The target is a bacterial protein of the TIGR04076 family. Its binding site combines a hydrophobic helical patch, an acidic rim, and a strand with exposed backbone groups.

Target sequence: MEMKNLKVEVKKIIKRCGAKHQAGDYFFVKGKGKIQIPDNKEFCMYAISSLMPFLTGKQREDDLPDDDWIPETVELCCPNPDGVLFSITSL

Starting binder, a helical miniprotein of 86 residues: SREIELARRAVSKAAKAFLRAKDDKPKFRAGALEFARQLVNQYRAHGGRSTALRNLNIAYIQQAINLLAVRGVDVKEAERVLRQLQ

A model of the two together, with the target as the first chain:
């Protein structure tokens, strides 16, 4: 059973982000669901919460059935549709 | 177990339809709606008692709704489907 590390990165600000994120802001998901935010930077708590249901499955994407949809999921958004579009990359 | 597997496949098929629709808004909307409906069906196929599955599928439908909104697509019908789990 292999847990992939992930990079979650702000791809685009749609209109504005209340947490004042900029494109390129990122965090890692490492090991058994550990979040690493680099350089003492901050990341929106509500964005992280909204992404968690996908991140566990994405880390285990090689264990999913061949026809599952999660391996094809590479973009997600924060709870505010005017806010942030994220890219998710398996490392 | 057969009903559970069929529900899983229906969710995956619907999800792939909207993920692959790209800029085709009618296809994206149709796929997102079917994805939401099949997530409700999946919860029911599992007996309609799993809090963990219910919460997971709520989060998945909410993400689909937000992706519709980002594309300027009407979300009312998907929101109605979400209420079936709430």
């Amino acid at each position: 059973m292999e847990m992939k590390n992930l990079k979650v990165e702000v791809k685009k600000i749609i209109k504005r982000c209340g947490a004042k994120h900029q494109a390129g802001d990122y965090f890692f998901v490492k090991g058994k669901g550990k979040i690493q935010i680099p350089d003492n930077k901050e990341f929106c708590m509500y964005a992280i919460s909204s992404l968690m249901p996908f991140l566990t499955g994405k880390q285990r994407e090689d264990d999913l059935p061949d026809d599952d949809w999660i391996p094809e999921t590479v973009e997600l958004c924060c709870p505010n549709p005017d806010g942030v579009l994220f890219s998710i990359t398996s490392l | 177990s057969r009903e559970i597997e069929l529900a899983r496949r229906a969710v995956s098929k619907a999800a792939k339809a909207f993920l692959r629709a790209k800029d085709d808004k009618p296809k994206f909307r149709a796929g997102a709606l079917e994805f939401a409906r099949q997530l409700v069906n999946q919860y029911r196929a599992h007996g309609g008692r799993s809090t963990a599955l219910r919460n997971l599928n709520i989060a998945y439908i909410q993400q689909a709704i937000n992706l519709l909104a980002v594309r300027g697509v009407d979300v009312k019908e998907a929101e109605r489907v979400l209420r079936q789990l709430q």

All structures and effects on binding here are a prediction model's presumably reasonable guesses, and none was measured.

At the start, the binder's first helix set R8, K16 and R20 against the target's acidic D67 and E72. Its second helix placed F35 on target W69, and its third ran from target P53 and F54 past C77 to P81.

## Trial 1: K13→R + Y60→F

The predicted effect of K13→R + Y60→F was strongly negative. Binder position 13 made no lasting target contact with either side chain. Phenylalanine at 60 kept the tyrosine's packing against target P53, F54 and W69 but, lacking the hydroxyl, lost the hydrogen bond to the P53 backbone. Binder V70 also left target C77. Neither mutation could be blamed alone.

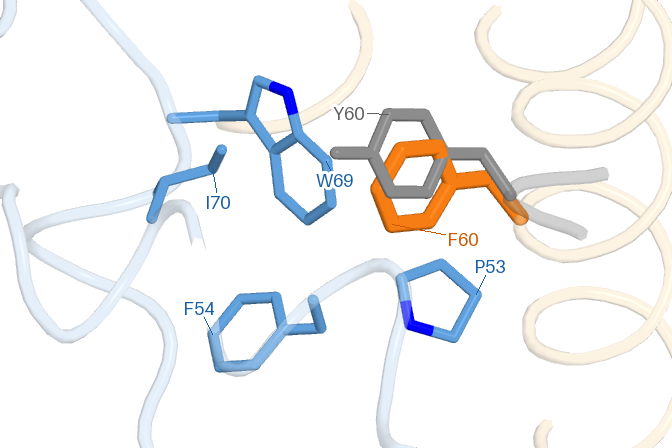
Y60→F beside target P53, F54, W69 and I70, with the old side chain gray, the new one orange and target residues blue. Dashes in these pictures mark polar contacts in a single prediction; the discussion ignores those that don't recur across predictions.

## Trial 2: N55→E

N55→E left predicted binding essentially unchanged and was not kept. Neither residue at this third-helix position engaged the target. Binder N66 lost its contacts with target C77 and C78, apparently at little cost.

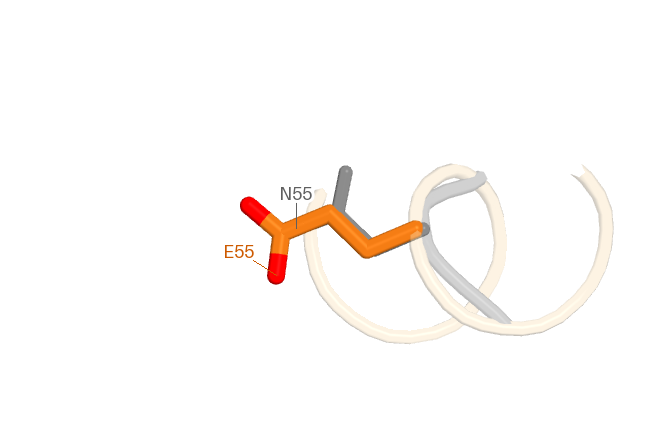
N55→E, with no target residue close enough to draw.

## Trial 3: K16→R + F35→I

With K16→R + F35→I, the design was predicted to bind much more weakly. Binder K16 had hydrogen-bonded to the target's D67 backbone, lain against W69 and paired with E72, while binder F35 also touched W69. The variant could not be placed reliably. A bulkier charged group, a lost aromatic ring or both may have spoiled the fit around the tryptophan.

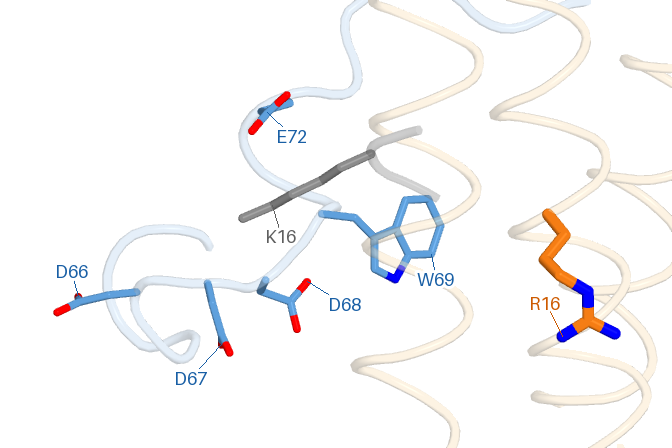
K16→R overlaid on the earlier pose, near target D67, W69 and E72.

## Trial 4: K16→A + Y60→F

K16→A + Y60→F had a large negative predicted effect, and no dependable binding pose emerged. Alanine lacks the reach and charge that lysine had offered target D67 and E72, and phenylalanine cannot hydrogen-bond to target P53. Their separate costs remained unknown.

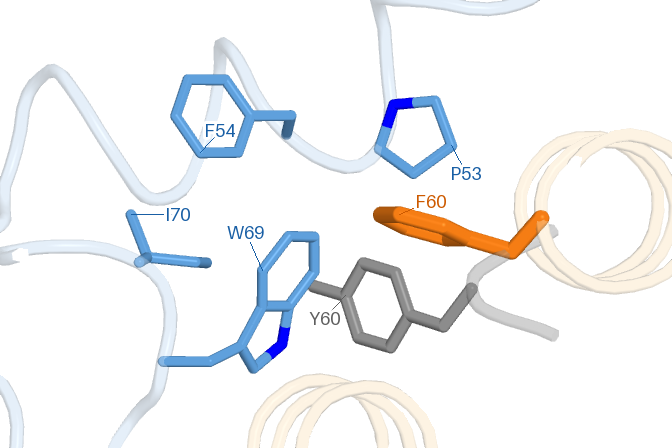
Y60→F with target P53, F54, W69 and I70.

## Trial 5: Y60→K

The predicted effect of Y60→K was neutral, so tyrosine stayed. Lysine lost both the packing and the hydrogen bond with target P53 but still lay against F54 and W69, presumably through its methylene chain. That hydrogen bond therefore looked dispensable, and its loss alone was a poor explanation for trial 1.

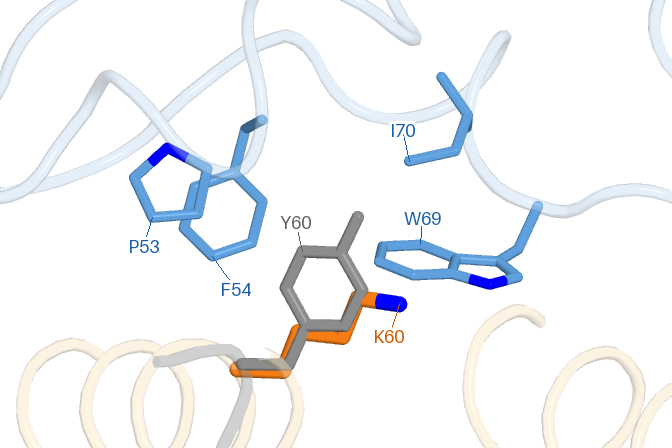
Y60→K near target P53, F54, W69 and I70.

## Trial 6: R8→I

R8→I was predicted to make the design bind far more weakly. On the first helix, arginine had rested against target P65 and formed a salt bridge with D67. Short, branched isoleucine offers no charge, and the complex became uncertain. Removing an anchor with nothing in return was a plausible cause.

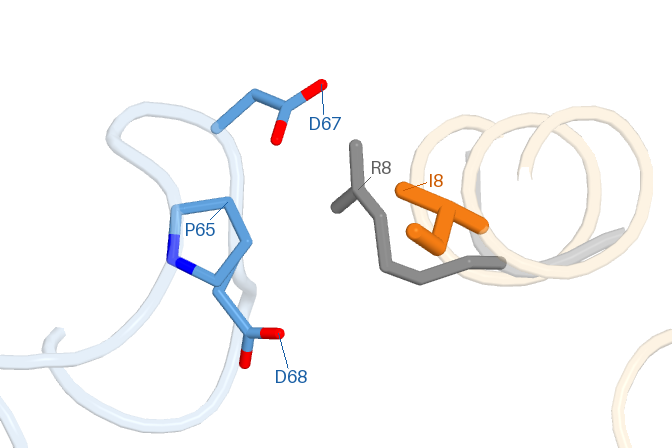
R8→I overlaid on the earlier pose, beside target P65, D67 and D68.

## Trial 7: K16→H

For K16→H, the predicted effect was sharply negative, with no trustworthy placement of the binder. Histidine is shorter than lysine and mostly uncharged, so it probably could not span target D67, W69 and E72 in the same way. This time the loss belonged to position 16 alone.

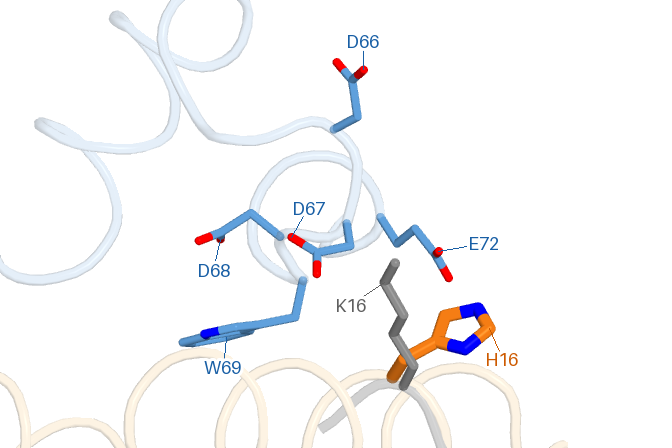
K16→H overlaid on the earlier pose, near target D67, W69 and E72.

## Trial 8: R20→Y

The R20→Y variant was predicted to bind much more weakly. Binder R20 had formed a salt bridge with target E72, which a neutral aromatic ring cannot reproduce. The variant's pose was unresolved, suggesting that this charge pair helped position the first helix.

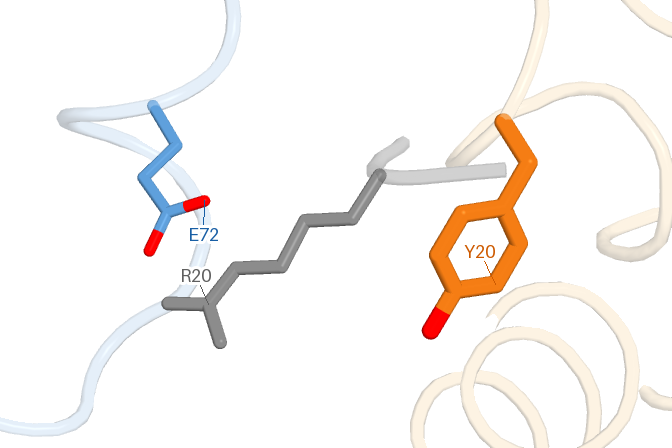
R20→Y overlaid on the earlier pose, opposite target E72.

## Trial 9: R8→E + L67→K

R8→E + L67→K was predicted to bind more tightly and became the best design so far. Glutamate at 8 gave up the contacts with target P65 and D67, and binder N66 lost its hydrogen bond to target C78. On the third helix, however, where leucine had touched only target C77, lysine lay along L76 and C77 and hydrogen-bonded to the E75 backbone. This hold on the strand may have outweighed the losses.

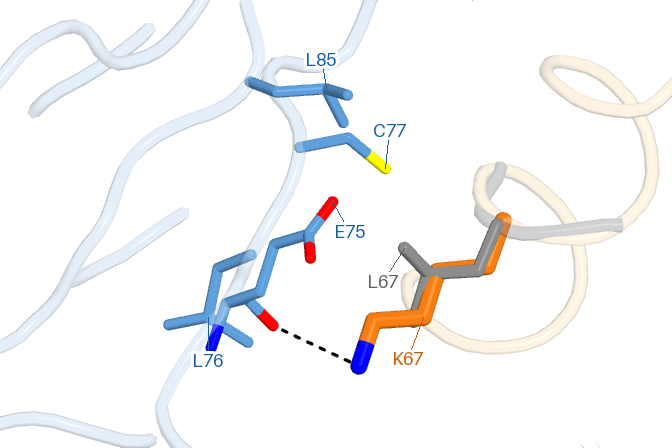
L67→K beside target E75, L76, C77 and L85.

## Trial 10: L56→K + Y60→W

Together, L56→K + Y60→W had a strongly negative predicted effect. Binder L56 had packed against target P53, which lysine only grazed. Tryptophan at 60 kept target F54 and W69 and reached T73 and L76, but also left P53. New hydrogen bonds from binder S12 and N66 to the target backbone did not compensate. Since Y60→K had been tolerated, uncovering the proline at both positions, or the bulk of tryptophan, may have been the problem.

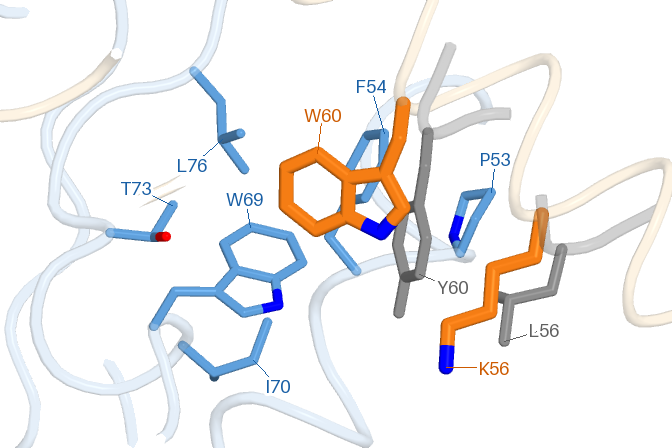
L56→K + Y60→W with target P53, F54, W69, T73 and L76.

## Trial 11: K67→L

Under the reversion K67→L, the design was predicted to bind far more weakly, and its pose became unreliable. Leucine cannot donate lysine's side-chain hydrogen bond to the target's E75 backbone. This variant amounted to the start with R8→E alone, which pointed to K67 as the source of the gain in trial 9.

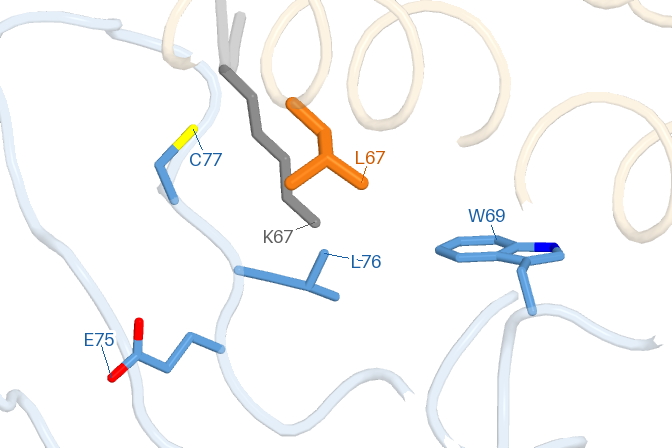
K67→L near target W69, E75, L76 and C77.

## Trial 12: Q63→F + V70→W

The predicted effect of Q63→F + V70→W was heavily negative. Binder Q63 had nestled among target F54, L76 and C77 and hydrogen-bonded to the C77 backbone, while binder V70 had touched target I14 and P81. No convincing complex was obtained. The large rings may have crowded the third helix off the target, and phenylalanine could not supply the hydrogen bond, but neither mutation was tested alone.

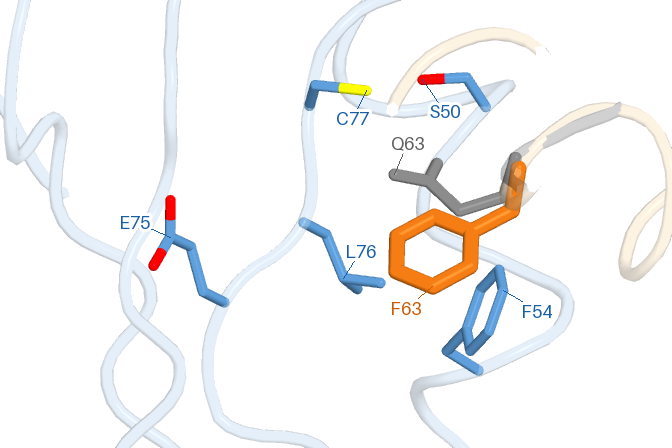
Q63→F overlaid on the earlier pose, among target F54, L76 and C77.

## Trial 13: L33→I

L33→I had a positive predicted effect and joined the best design so far. Neither side chain at this second-helix position made a persistent target contact. Elsewhere, binder K22 gained a salt bridge with target E75, and binder K16 stopped packing against target D67. A shift in the binder's own packing was possible, but the contacts did not directly explain the gain.

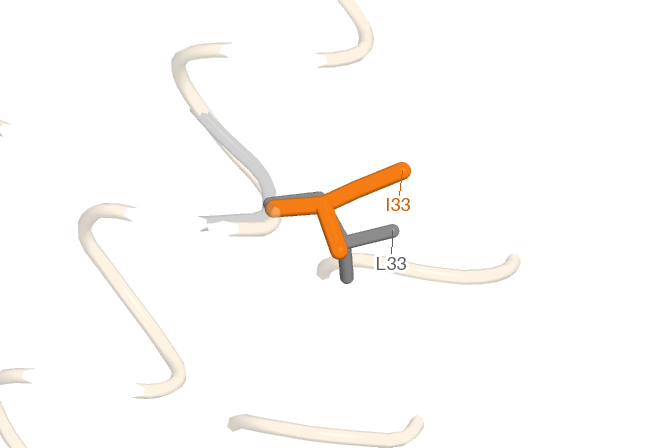
L33→I, with no target residue near enough to show.

## Trial 14: K67→L

With I33 in place, K67→L was again predicted to make the design bind much more weakly. Leucine still lay against target L76 and C77, but the hydrogen bond to the E75 backbone was gone, as was binder Q63's packing against C77. New contacts from binder L19 to target T73 and binder R71 to target E75 did not rescue it. Lysine's polar tip therefore seemed to be what mattered.

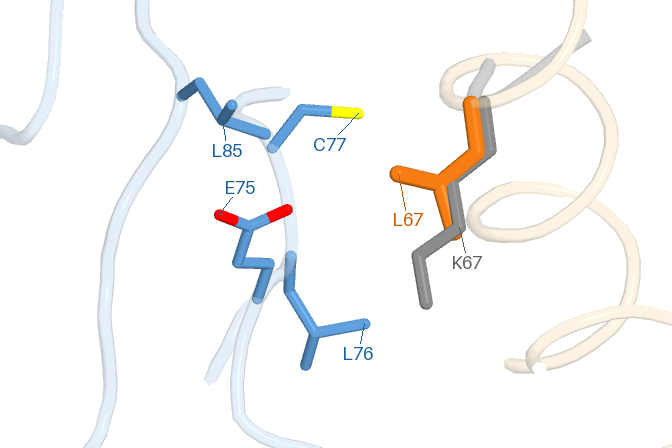
K67→L beside target E75, L76, C77 and L85.

## Trial 15: K22→Y

K22→Y produced a large negative predicted effect. From a binder loop, lysine had formed a salt bridge with target E75, and with tyrosine the binder had no well-defined placement. Either the lost charge or a poorly accommodated ring could have been responsible.

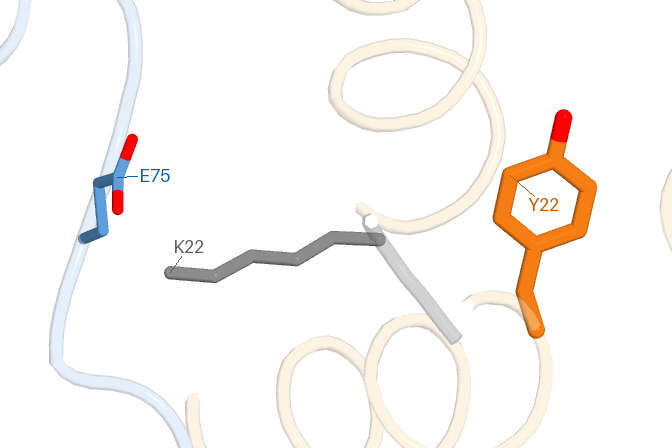
K22→Y overlaid on the earlier pose, near target E75.

## Trial 16: A15→G

The A15→G variant was predicted to bind more tightly and became the best design so far. Alanine had packed against target W69, whereas glycine scarcely reached it. Neighbouring K16, though, gained packing against target D67 and D68, so removing the methyl group may have let the first helix settle more favorably. Binder R71 replaced K22 as the salt-bridge partner of target E75, and binder V70 lost contact with target I14.

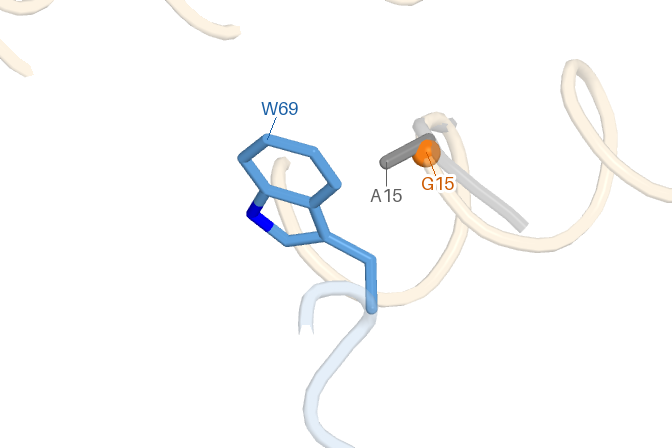
A15→G next to target W69.

## Trial 17: K76→R

K76→R made no appreciable difference to predicted binding and was not carried forward. This fourth-helix position of the binder had no stable target contact before or after, and the mutation preserved its charge.

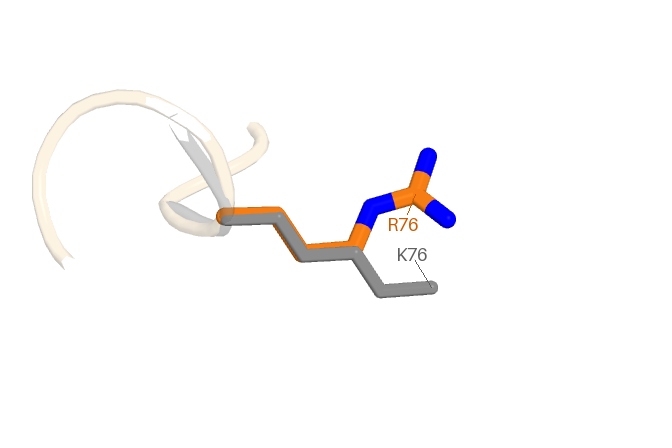
K76→R, with no target residue within drawing distance.

## Trial 18: R20→V

With R20→V, the predicted effect was strongly negative. Valine merely brushed target E72, where arginine had formed a salt bridge. Binder K16 moved its hydrogen bond from the target's D67 backbone to that of D66, and binder K67 lost its packing against target C77. Added contacts from binder S12 and L19 did not make up the difference. As with R20→Y, the likely cause was the loss of a long, positively charged side chain.

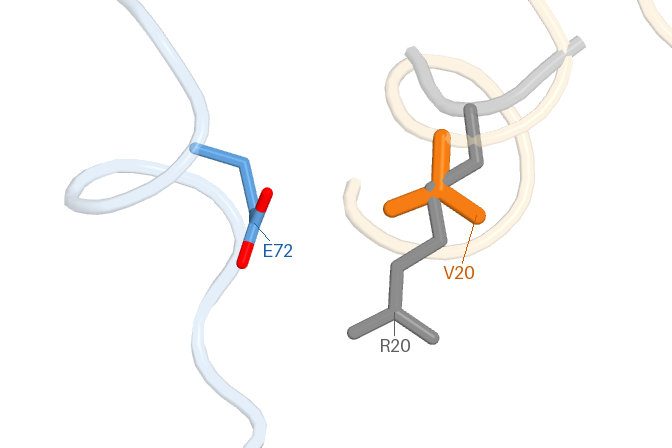
R20→V opposite target E72.

## The resulting design

The best design overall came from trial 16 and carried R8→E + A15→G + L33→I + L67→K. It was predicted to bind far more tightly than the start, with a confidently modelled interface.

Final sequence: SREIELAERAVSKAGKAFLRAKDDKPKFRAGAIEFARQLVNQYRAHGGRSTALRNLNIAYIQQAINKLAVRGVDVKEAERVLRQLQ

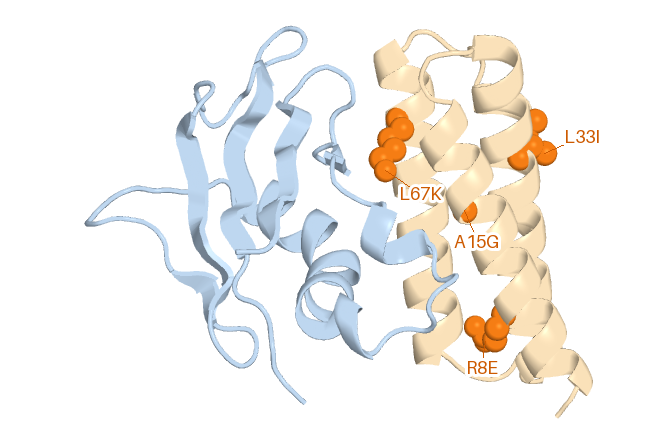
The whole final complex, with the target pale blue, the binder pale orange and the side chains that differ from the start as orange spheres.

On the binder's first helix, the predictions favored long, positively charged side chains facing the acidic rim: K16 across target D67, D68, W69 and E72, and R20 paired with E72. Glycine was preferred to alanine at binder position 15, as was isoleucine to leaucine at 33, away from the interface.

Along the target's strand, the favored binder combined packing with hydrogen bonds to backbone, from K67 to target E75 and from Q63 to target C77. Binder F35, L56 and Y60 covered the hydrophobic patch of target P53, F54 and W69, although lysine also served at 60.

The predictions argued against histidine at binder position 16, neutral replacements for R20, leucine at 67, tyrosine at 22, and giving up R8 without a gain elsewhere. Added aromatic bulk at 60, 63 and 70 also fared poorly, though it was only tried in paired mutations.